The surface that this 81-residue minibinder covered was a face of β-strands, edged by loops, on a lipoate–protein ligase from a Spirochaetota bacterium, or possibly on one domain of that enzyme. The structures were computed, and the effects on binding, however reasonable they seem, are only predictions.

Target sequence: MSIHVVLKNPGEKLVHIDIDFEKSTISWIHISGDFFLYPEEAIGDIEQALLGLPVDPQLIEQNICTLIKNNDIEMVGISVSTIVQGIQEAFAQS

Starting binder: MSLLEQIKEIAEEYAPEYAEAIVEAVKDYPGDNGVLNDAVMYEDENERDLYFEVESPSGERLYLDVEIDKDNKVSSSAYRR

Predicted structure:
Amino acid sequence: MSIHVVLKNPGEKLVHIDIDFEKSTISWIHISGDFFLYPEEAIGDIEQALLGLPVDPQLIEQNICTLIKNNDIEMVGISVSTIVQGIQEAFAQS
Amino acid sequence: MSLLEQIKEIAEEYAPEYAEAIVEAVKDYPGDNGVLNDAVMYEDENERDLYFEVESPSGERLYLDVEIDKDNKVSSSAYRR
């Protein structure tokens, strides 16, 4: 069963992160909430980019930021730091 | 106690002025036989946010997110895991 964490950071929307780990790597992740990405499907691209990564905050941040830059992704109501925070919180529960 | 009755009770505890509006905002999402797994409130100077985690009899999870904004407007959204 996946781990669920909820984040509500100042100035952001409420964010749900559902995540599974295998051998300290991300095996499955789903990020939901009333935030907005342009293009709208970019959240799925972020989820896919995280699969197989070890739980290393700097590595996770770098992978997401690179994807954002390379694909001109805009994020509203959610941030890269919130995603990293949620992954770390979920891993601490595992 | 039914799922909506449990949600109403929690809404009355956390945000009694908005309990009817909260129930109205979420009433069409949960089935009568669902289970309330969690309920949490977040609040800052501009808004109050609640979420309810509900689970269907088949084990599927639904997140019911409710926002009460600075103008006291209640809105909701639902997310399947």
């Amino acid at each position: 069963m996946s781990i669920h964490v909820v984040l509500k950071n100042p100035g952001e929307k409420l964010v749900h992160i559902d995540i599974d780990f295998e051998k300290s790597t991300i095996s499955w992740i789903h990020i939901s909430g009333d935030f907005f990405l342009y293009p709208e499907e970019a959240i799925g691209d972020i989820e896919q980019a995280l699969l197989g990564l070890p739980v290393d905050p700097q590595l996770i941040e770098q992978n997401i930021c690179t994807l954002i830059k390379n694909n001109d992704i805009e994020m509203v109501g959610i941030s890269v730091s919130t995603i990293v925070q949620g992954i770390q919180e979920a891993f601490a529960q595992s | 106690m039914s799922l909506l009755e449990q949600i109403k009770e929690i809404a009355e505890e956390y945000a009694p002025e908005y309990a009817e509006a909260i129930v109205e905002a979420v009433k069409d999402y949960p089935g009568d036989n669902g289970v309330l797994n969690d309920a949490v409130m977040y609040e800052d100077e501009n808004e109050r946010d609640l979420y309810f985690e509900v689970e269907s009899p088949s084990g599927e999870r639904l997140y019911l997110d409710v926002e009460i904004d600075k103008d006291n407007k209640v809105s909701s959204s639902a997310y399947r895991r």

The target's strands presented V6, H4, H16, D18, W28 and S32, while its loops supplied M1, S2, K8, K13, L14, G33 and D34. The binder laid four strands against them. Its Y42 rested on the target's V6, K8 and L14, and its E47, D49 and E67 formed salt bridges with the lysines. Binder residues Y51, Y63 and D65 gathered around the target's H4 and H16, with R61, Y79 and R81 reaching farther across the face. Each round made substitutions in the best design so far and was judged against it.

Round 1 introduced V40R and Y42F, and computed binding went down sharply. On the binder's first strand, V40 had made no lasting contact, while Y42 lay against the target's V6, K8 and L14. The variant could not be placed reliably on the target, so neither the added charge nor the missing hydroxyl could be singled out. The starting design was kept.

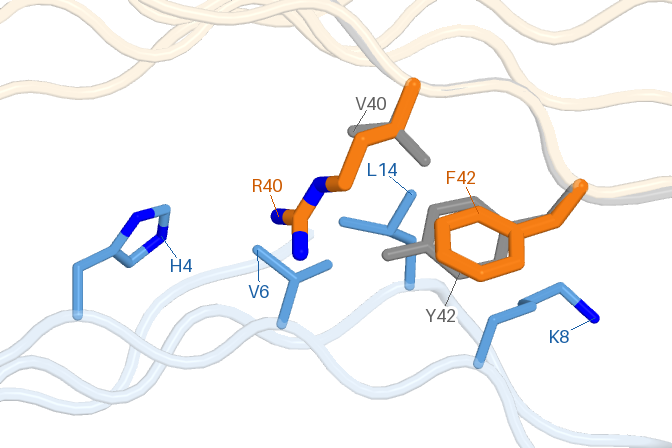
Y42F and V40R, overlaid on the earlier pose near target H4, V6, K8 and L14, with old side chains in gray, new ones in orange and target residues in blue. Throughout, dashed lines are the polar contacts of just the one model drawn; the discussion ignores those that don't recur across predictions.

In round 2, Y18F, D32E and Y42F gave a binder predicted to bind more tightly. Binder positions 18 and 32 lay in loops and stayed clear of the target. F42 kept the tyrosine's contacts with target V6, K8 and L14. A ring without a hydroxyl plausibly suited these side chains, including the hydrocarbon stem of the lysine, but the gain could not be assigned to one substitution. All three were carried forward.

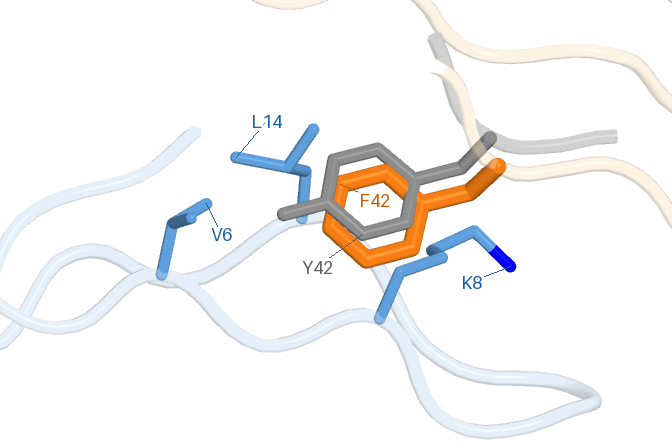
Y42F beside target V6, K8 and L14.

Round 3 paired F42D with Y63W, and predicted affinity fell steeply. Aspartate put a small, charged group where F42 had covered a largely nonpolar patch. On the third strand, Y63 had lain against target H4, H16 and D18 and hydrogen-bonded to D18, a bond that the bulkier tryptophan might not reproduce. No dependable pose emerged to test either explanation, and the pair was dropped.

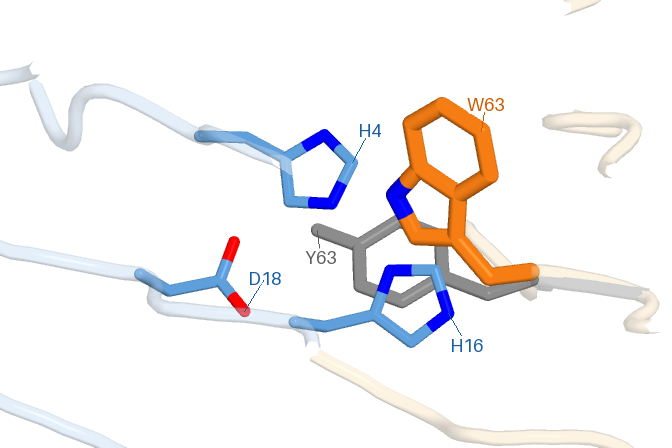
Y63W, superimposed on the earlier pose, with target H4, H16 and D18.

With D44E and D65E in round 4, the binder was predicted to bind far more weakly. Its D44 had only grazed target K8 and P10, whereas D65 had touched L14 and hydrogen-bonded to H16. Both substitutions kept the charge and added a methylene, which could have pushed a carboxylate past its partner. The arrangement of the complex became uncertain, and neither was kept.

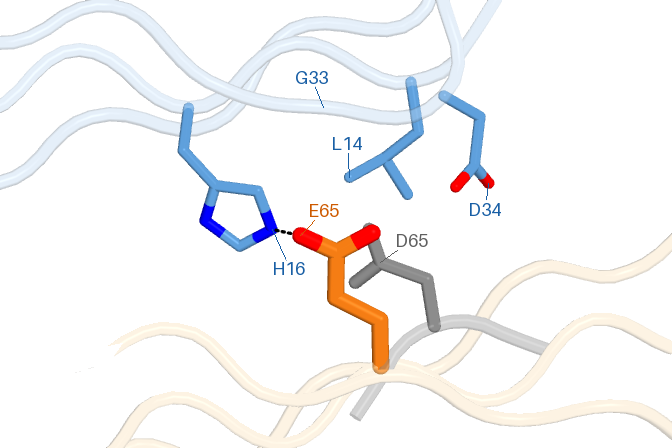
D65E among target L14, H16, G33 and D34.

Round 5 combined D65E, E67N and S77N; computed binding went down by a wide margin. Besides lengthening the side chain that faced target H16, this removed the charge with which binder E67 paired with target K13. S77 had only brushed target D34. With no trustworthy model of the complex, the lost salt bridge remained just one possible cause, and the set was discarded.

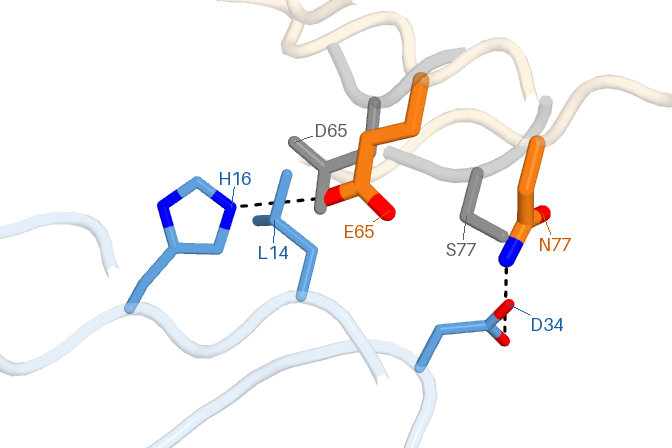
D65E and S77N with target L14, H16 and D34.

E53Y and D65E followed in round 6, and predicted affinity fell heavily, so both were left behind. E53, on the binder's second strand, had scarcely reached target H4, and the tyrosine variant had no well-defined pose. D65E had now accompanied large predicted losses with three different sets of partners. It was never tested alone, but the pattern suggested that the bond to target H16 called for the shorter reach of aspartate.

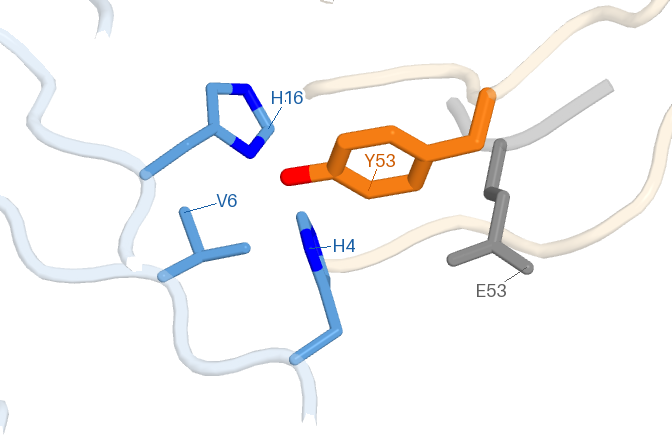
E53Y near target H4, V6 and H16.

Round 7 brought together V40R and E53K, and computed binding went up. R40 reached target V6, which valine had not steadily touched, and K53 lay against target H4 and hydrogen-bonded to it. Binder Y51 gave up its own hydrogen bond to H4, while R61 gained one to the backbone of target S2. Long side chains with polar tips can both cover a neighbor and bond to it, which may have helped. Since V40R had also been part of the round 1 loss, any benefit from it apparently depended on the surrounding sequence. This variant became the best design so far.

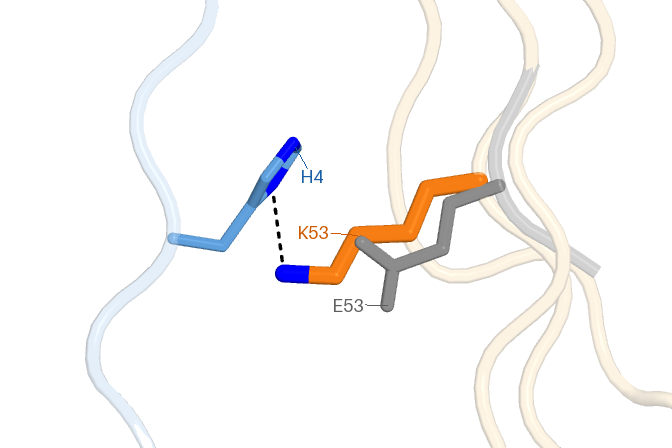
E53K next to target H4.

The substitutions in round 8 were D49E and R61K, which made predicted affinity fall sharply. E49 touched target K8 and L14 but lacked the aspartate's salt bridge to K8. R61 had rested on target M1, hydrogen-bonded to S2 and paired with D18, and K61 held none of these contacts. Lysine kept the charge but probably could not replace arginine's broad guanidinium group, which can serve several partners at once. The variant was set aside, even though binder Y51 regained its bond to H4.

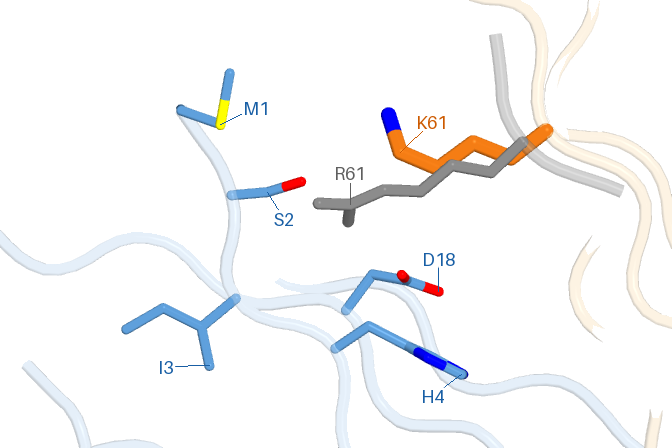
R61K with target M1, S2, I3, H4 and D18.

Round 9 tried D65L and Y79R. The resulting binder was predicted to bind much more weakly and was not retained. Leucine could not supply the hydrogen bond from D65 to target H16. On the fourth strand, arginine replaced a ring that had lain over target S32 and G33 while bonding to the backbone of G33 and D34. Either loss might have mattered, but the complex was too poorly defined to tell.

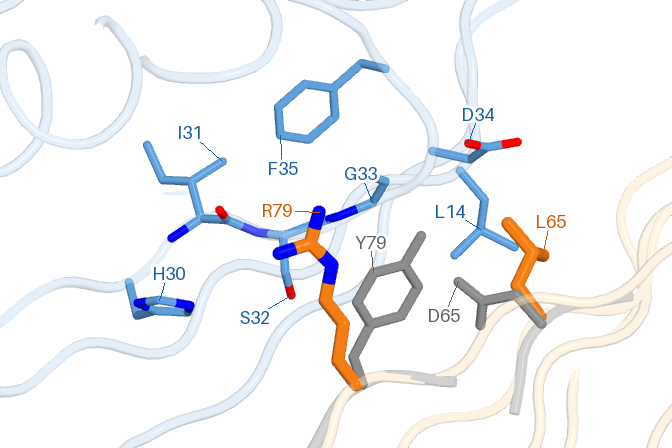
Y79R and D65L, placed on the earlier pose, with target L14, H30, S32, G33, D34 and neighboring residues.

When round 10 made R40V and F42P, computed binding went down steeply. Both original side chains had touched target V6, and F42 had also covered K8 and L14. Proline removed that aromatic surface and, lacking a backbone NH, may have disturbed the binder's first strand as well. No convincing pose was found, and the pair was rejected.

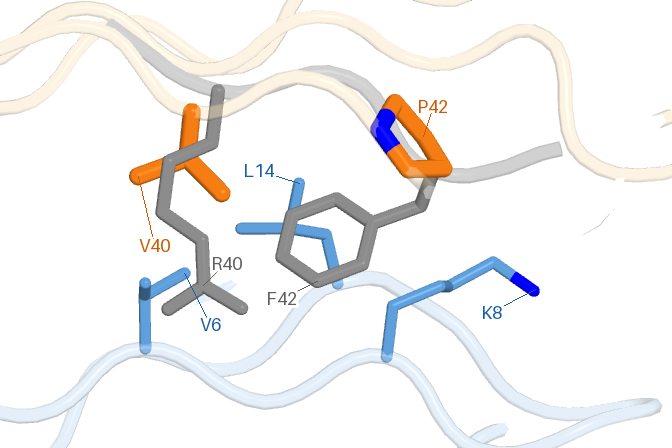
F42P and R40V, overlaid on the earlier pose, facing target V6, K8 and L14.

Round 11 tested Q6E and F18N, and predicted affinity stayed about the same. These positions, in the binder's first helix and a loop, made no lasting target contact before or after. Binder Y79 picked up a contact with target H16, to no evident effect. The result suggested that the phenylalanine acquired in round 2 was dispensable, but the best design so far remained in place.

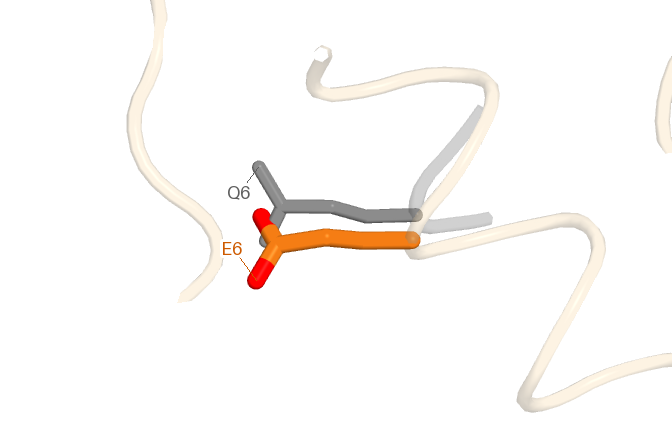
Q6E, with no target residue close enough to be drawn.

K53D and R61S, in round 12, gave a variant predicted to bind far more weakly. Both shortened a side chain and removed its positive charge. K53 had bonded to target H4, and R61 had spanned M1, S2 and D18. The replacements probably could not reach as far, although the doubtful pose left their contacts unknown. Neither was adopted.

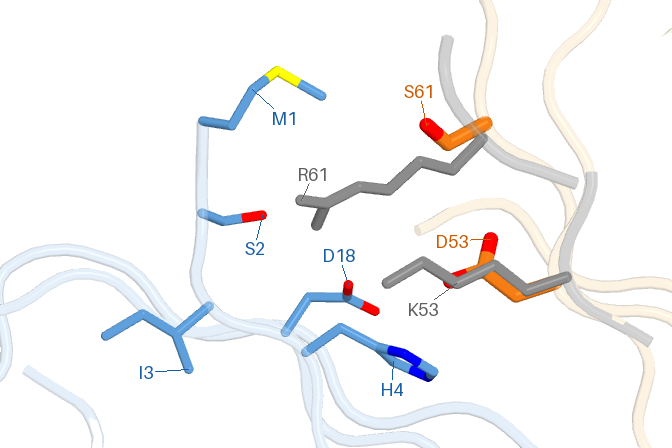
R61S and K53D, superimposed on the earlier pose, near target M1, S2, I3, H4 and D18.

Round 13 made M1E, K27E and R40V in the binder, and predicted affinity fell a long way. The first two were loop positions without steady target contacts, and V40 lost the arginine's contact with target V6. That small change did not readily explain so large a drop. Together the substitutions also made the binder considerably more negative, which may have been unfavorable near the target's acidic residues. They were not carried forward.

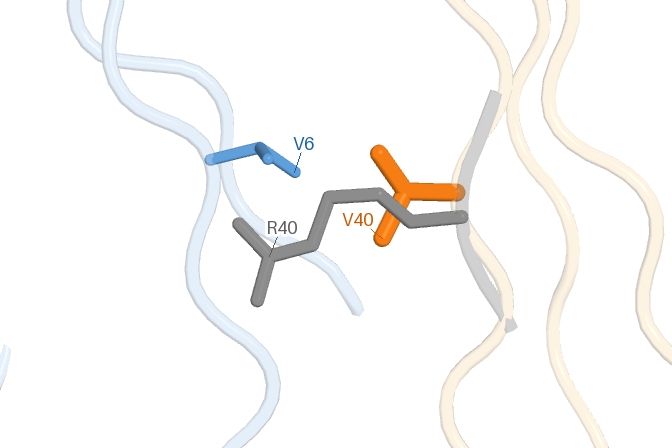
R40V opposite target V6.

After Y51F and R81L in round 14, computed binding went down greatly. Y51 had rested on target H4, V6 and H16, and phenylalanine removed only its hydroxyl. Leucine at the binder's C-terminus could form neither the salt bridge from R81 to target D18 nor its hydrogen bond to H30. That was the larger chemical change, but no reliable pose emerged, and both substitutions were dropped without their effects being separated.

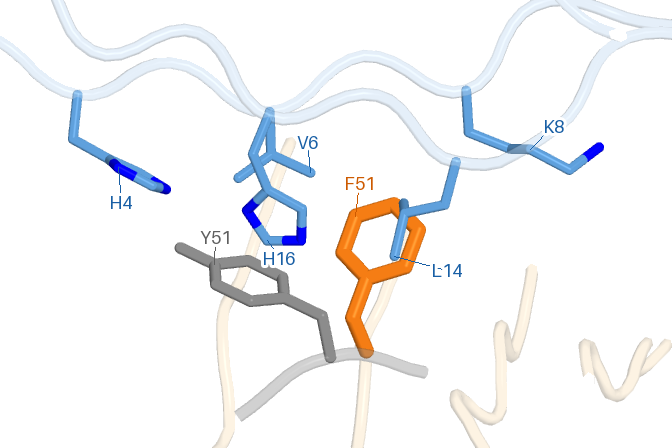
Y51F among target H4, V6, K8, L14 and H16.

Round 15 replaced three tyrosines through Y51F, Y63V and Y79W, and the binder was predicted to bind much more weakly. Valine removed both the ring that had covered target H4 and H16 and the hydroxyl available to D18. Tryptophan put a larger ring where Y79 had fitted against target S32 and G33. The variant could not be positioned with any certainty and was discarded, leaving each tyrosine's share unknown.

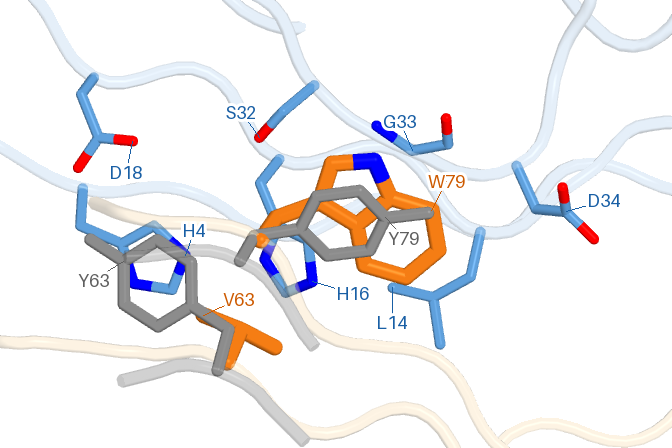
Y79W and Y63V, set on the earlier pose, with target H4, L14, H16, D18, S32, G33 and D34.

For D49W and R61Y in round 16, predicted affinity fell sharply. W49 spread over target K8, K13 and L14 but could not form a salt bridge, and binder E67 lost its pairing with K13. Y61 kept none of the arginine's contacts with target M1, S2 and D18. Added nonpolar contact apparently did not make up for the missing charge pairs, and the variant was not kept.

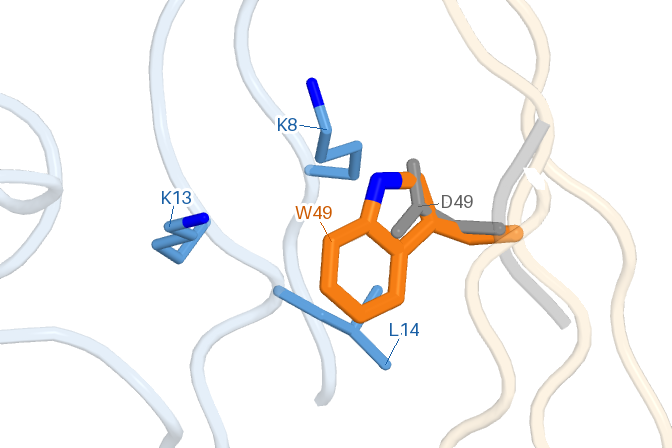
D49W against target K8, K13 and L14.

Round 17 combined R61P, Y63F and D65H along the binder's third strand, and computed binding went down heavily. R61 and Y63 had both bonded to target D18, which neither new side chain could do, and histidine replaced the aspartate that bonded to H16. Proline may also have distorted the strand. The modelled complex was too uncertain to distinguish these possibilities, and all three were rejected.

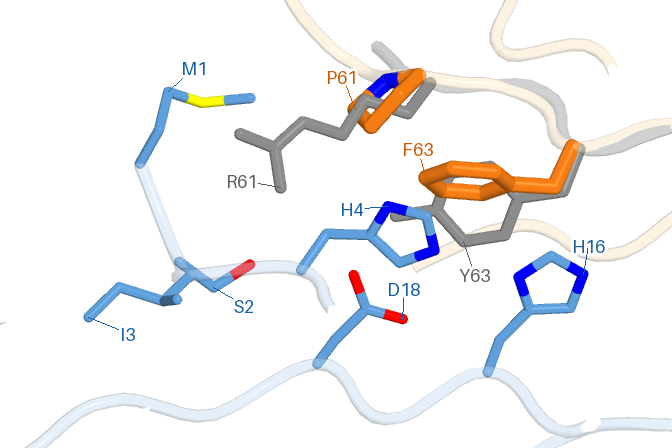
Y63F and R61P, overlaid on the earlier pose, with target M1, S2, I3, H4, H16 and D18.

In round 18, D49Y and S77D yielded a binder predicted to bind more weakly. Y49 still touched target K8 but lost the salt bridge, and D77 brought a negative charge close to target D34. A lost attraction and a new repulsion could each have contributed, and a new hydrogen bond from binder R81 to target S32 evidently did not offset them. The pair was set aside.

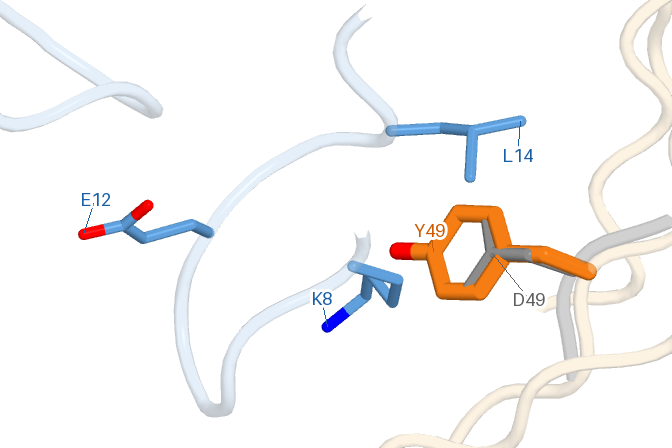
D49Y near target K8, E12 and L14.

The best design overall came from round 7 and carried Y18F, D32E, V40R, Y42F and E53K. It was predicted to bind far more tightly than the starting binder, with a confidently modelled interface.

Final binder: MSLLEQIKEIAEEYAPEFAEAIVEAVKDYPGENGVLNDARMFEDENERDLYFKVESPSGERLYLDVEIDKDNKVSSSAYRR

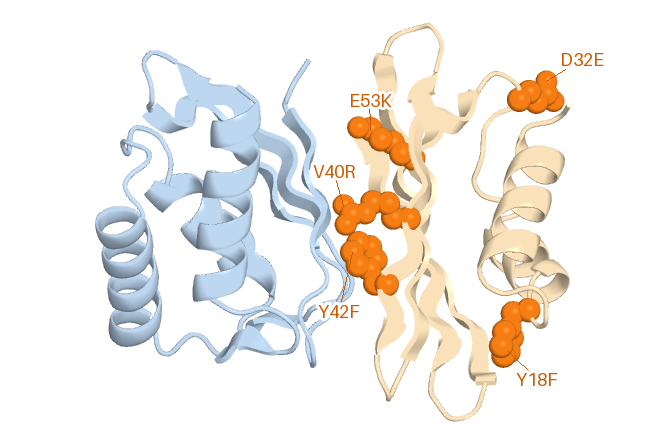
The whole final complex, with the target in pale blue, the binder in pale orange and side chains that differ from the start as orange spheres.

Because substitutions always came in groups, the preferences at single positions remained inferences. The predictions favored an aromatic ring at binder position 42 over the target's V6, K8 and L14, with R40 alongside. They favored acids facing the target's lysines: D44, E47 and D49 at K8, and E67 at K13. Around target H4 and H16, they favored the rings of binder Y51 and Y63, the long K53 and the short D65. Target D18 was best served by binder R61, Y63 and R81, with the arginines also reaching S2 and H30, while binder Y79 bonded to the backbone of target G33 and D34.

The predictions argued against prolines in the binder's strands, an acid beside target D34, and trading charge pairs for aromatic bulk. Even conservative replacements, such as glutamate at binder positions 49 and 65 or lysine at 61, appeared only in variants with large predicted losses. This target seemed to want the right reach and shape in each side chain as well as the right charge.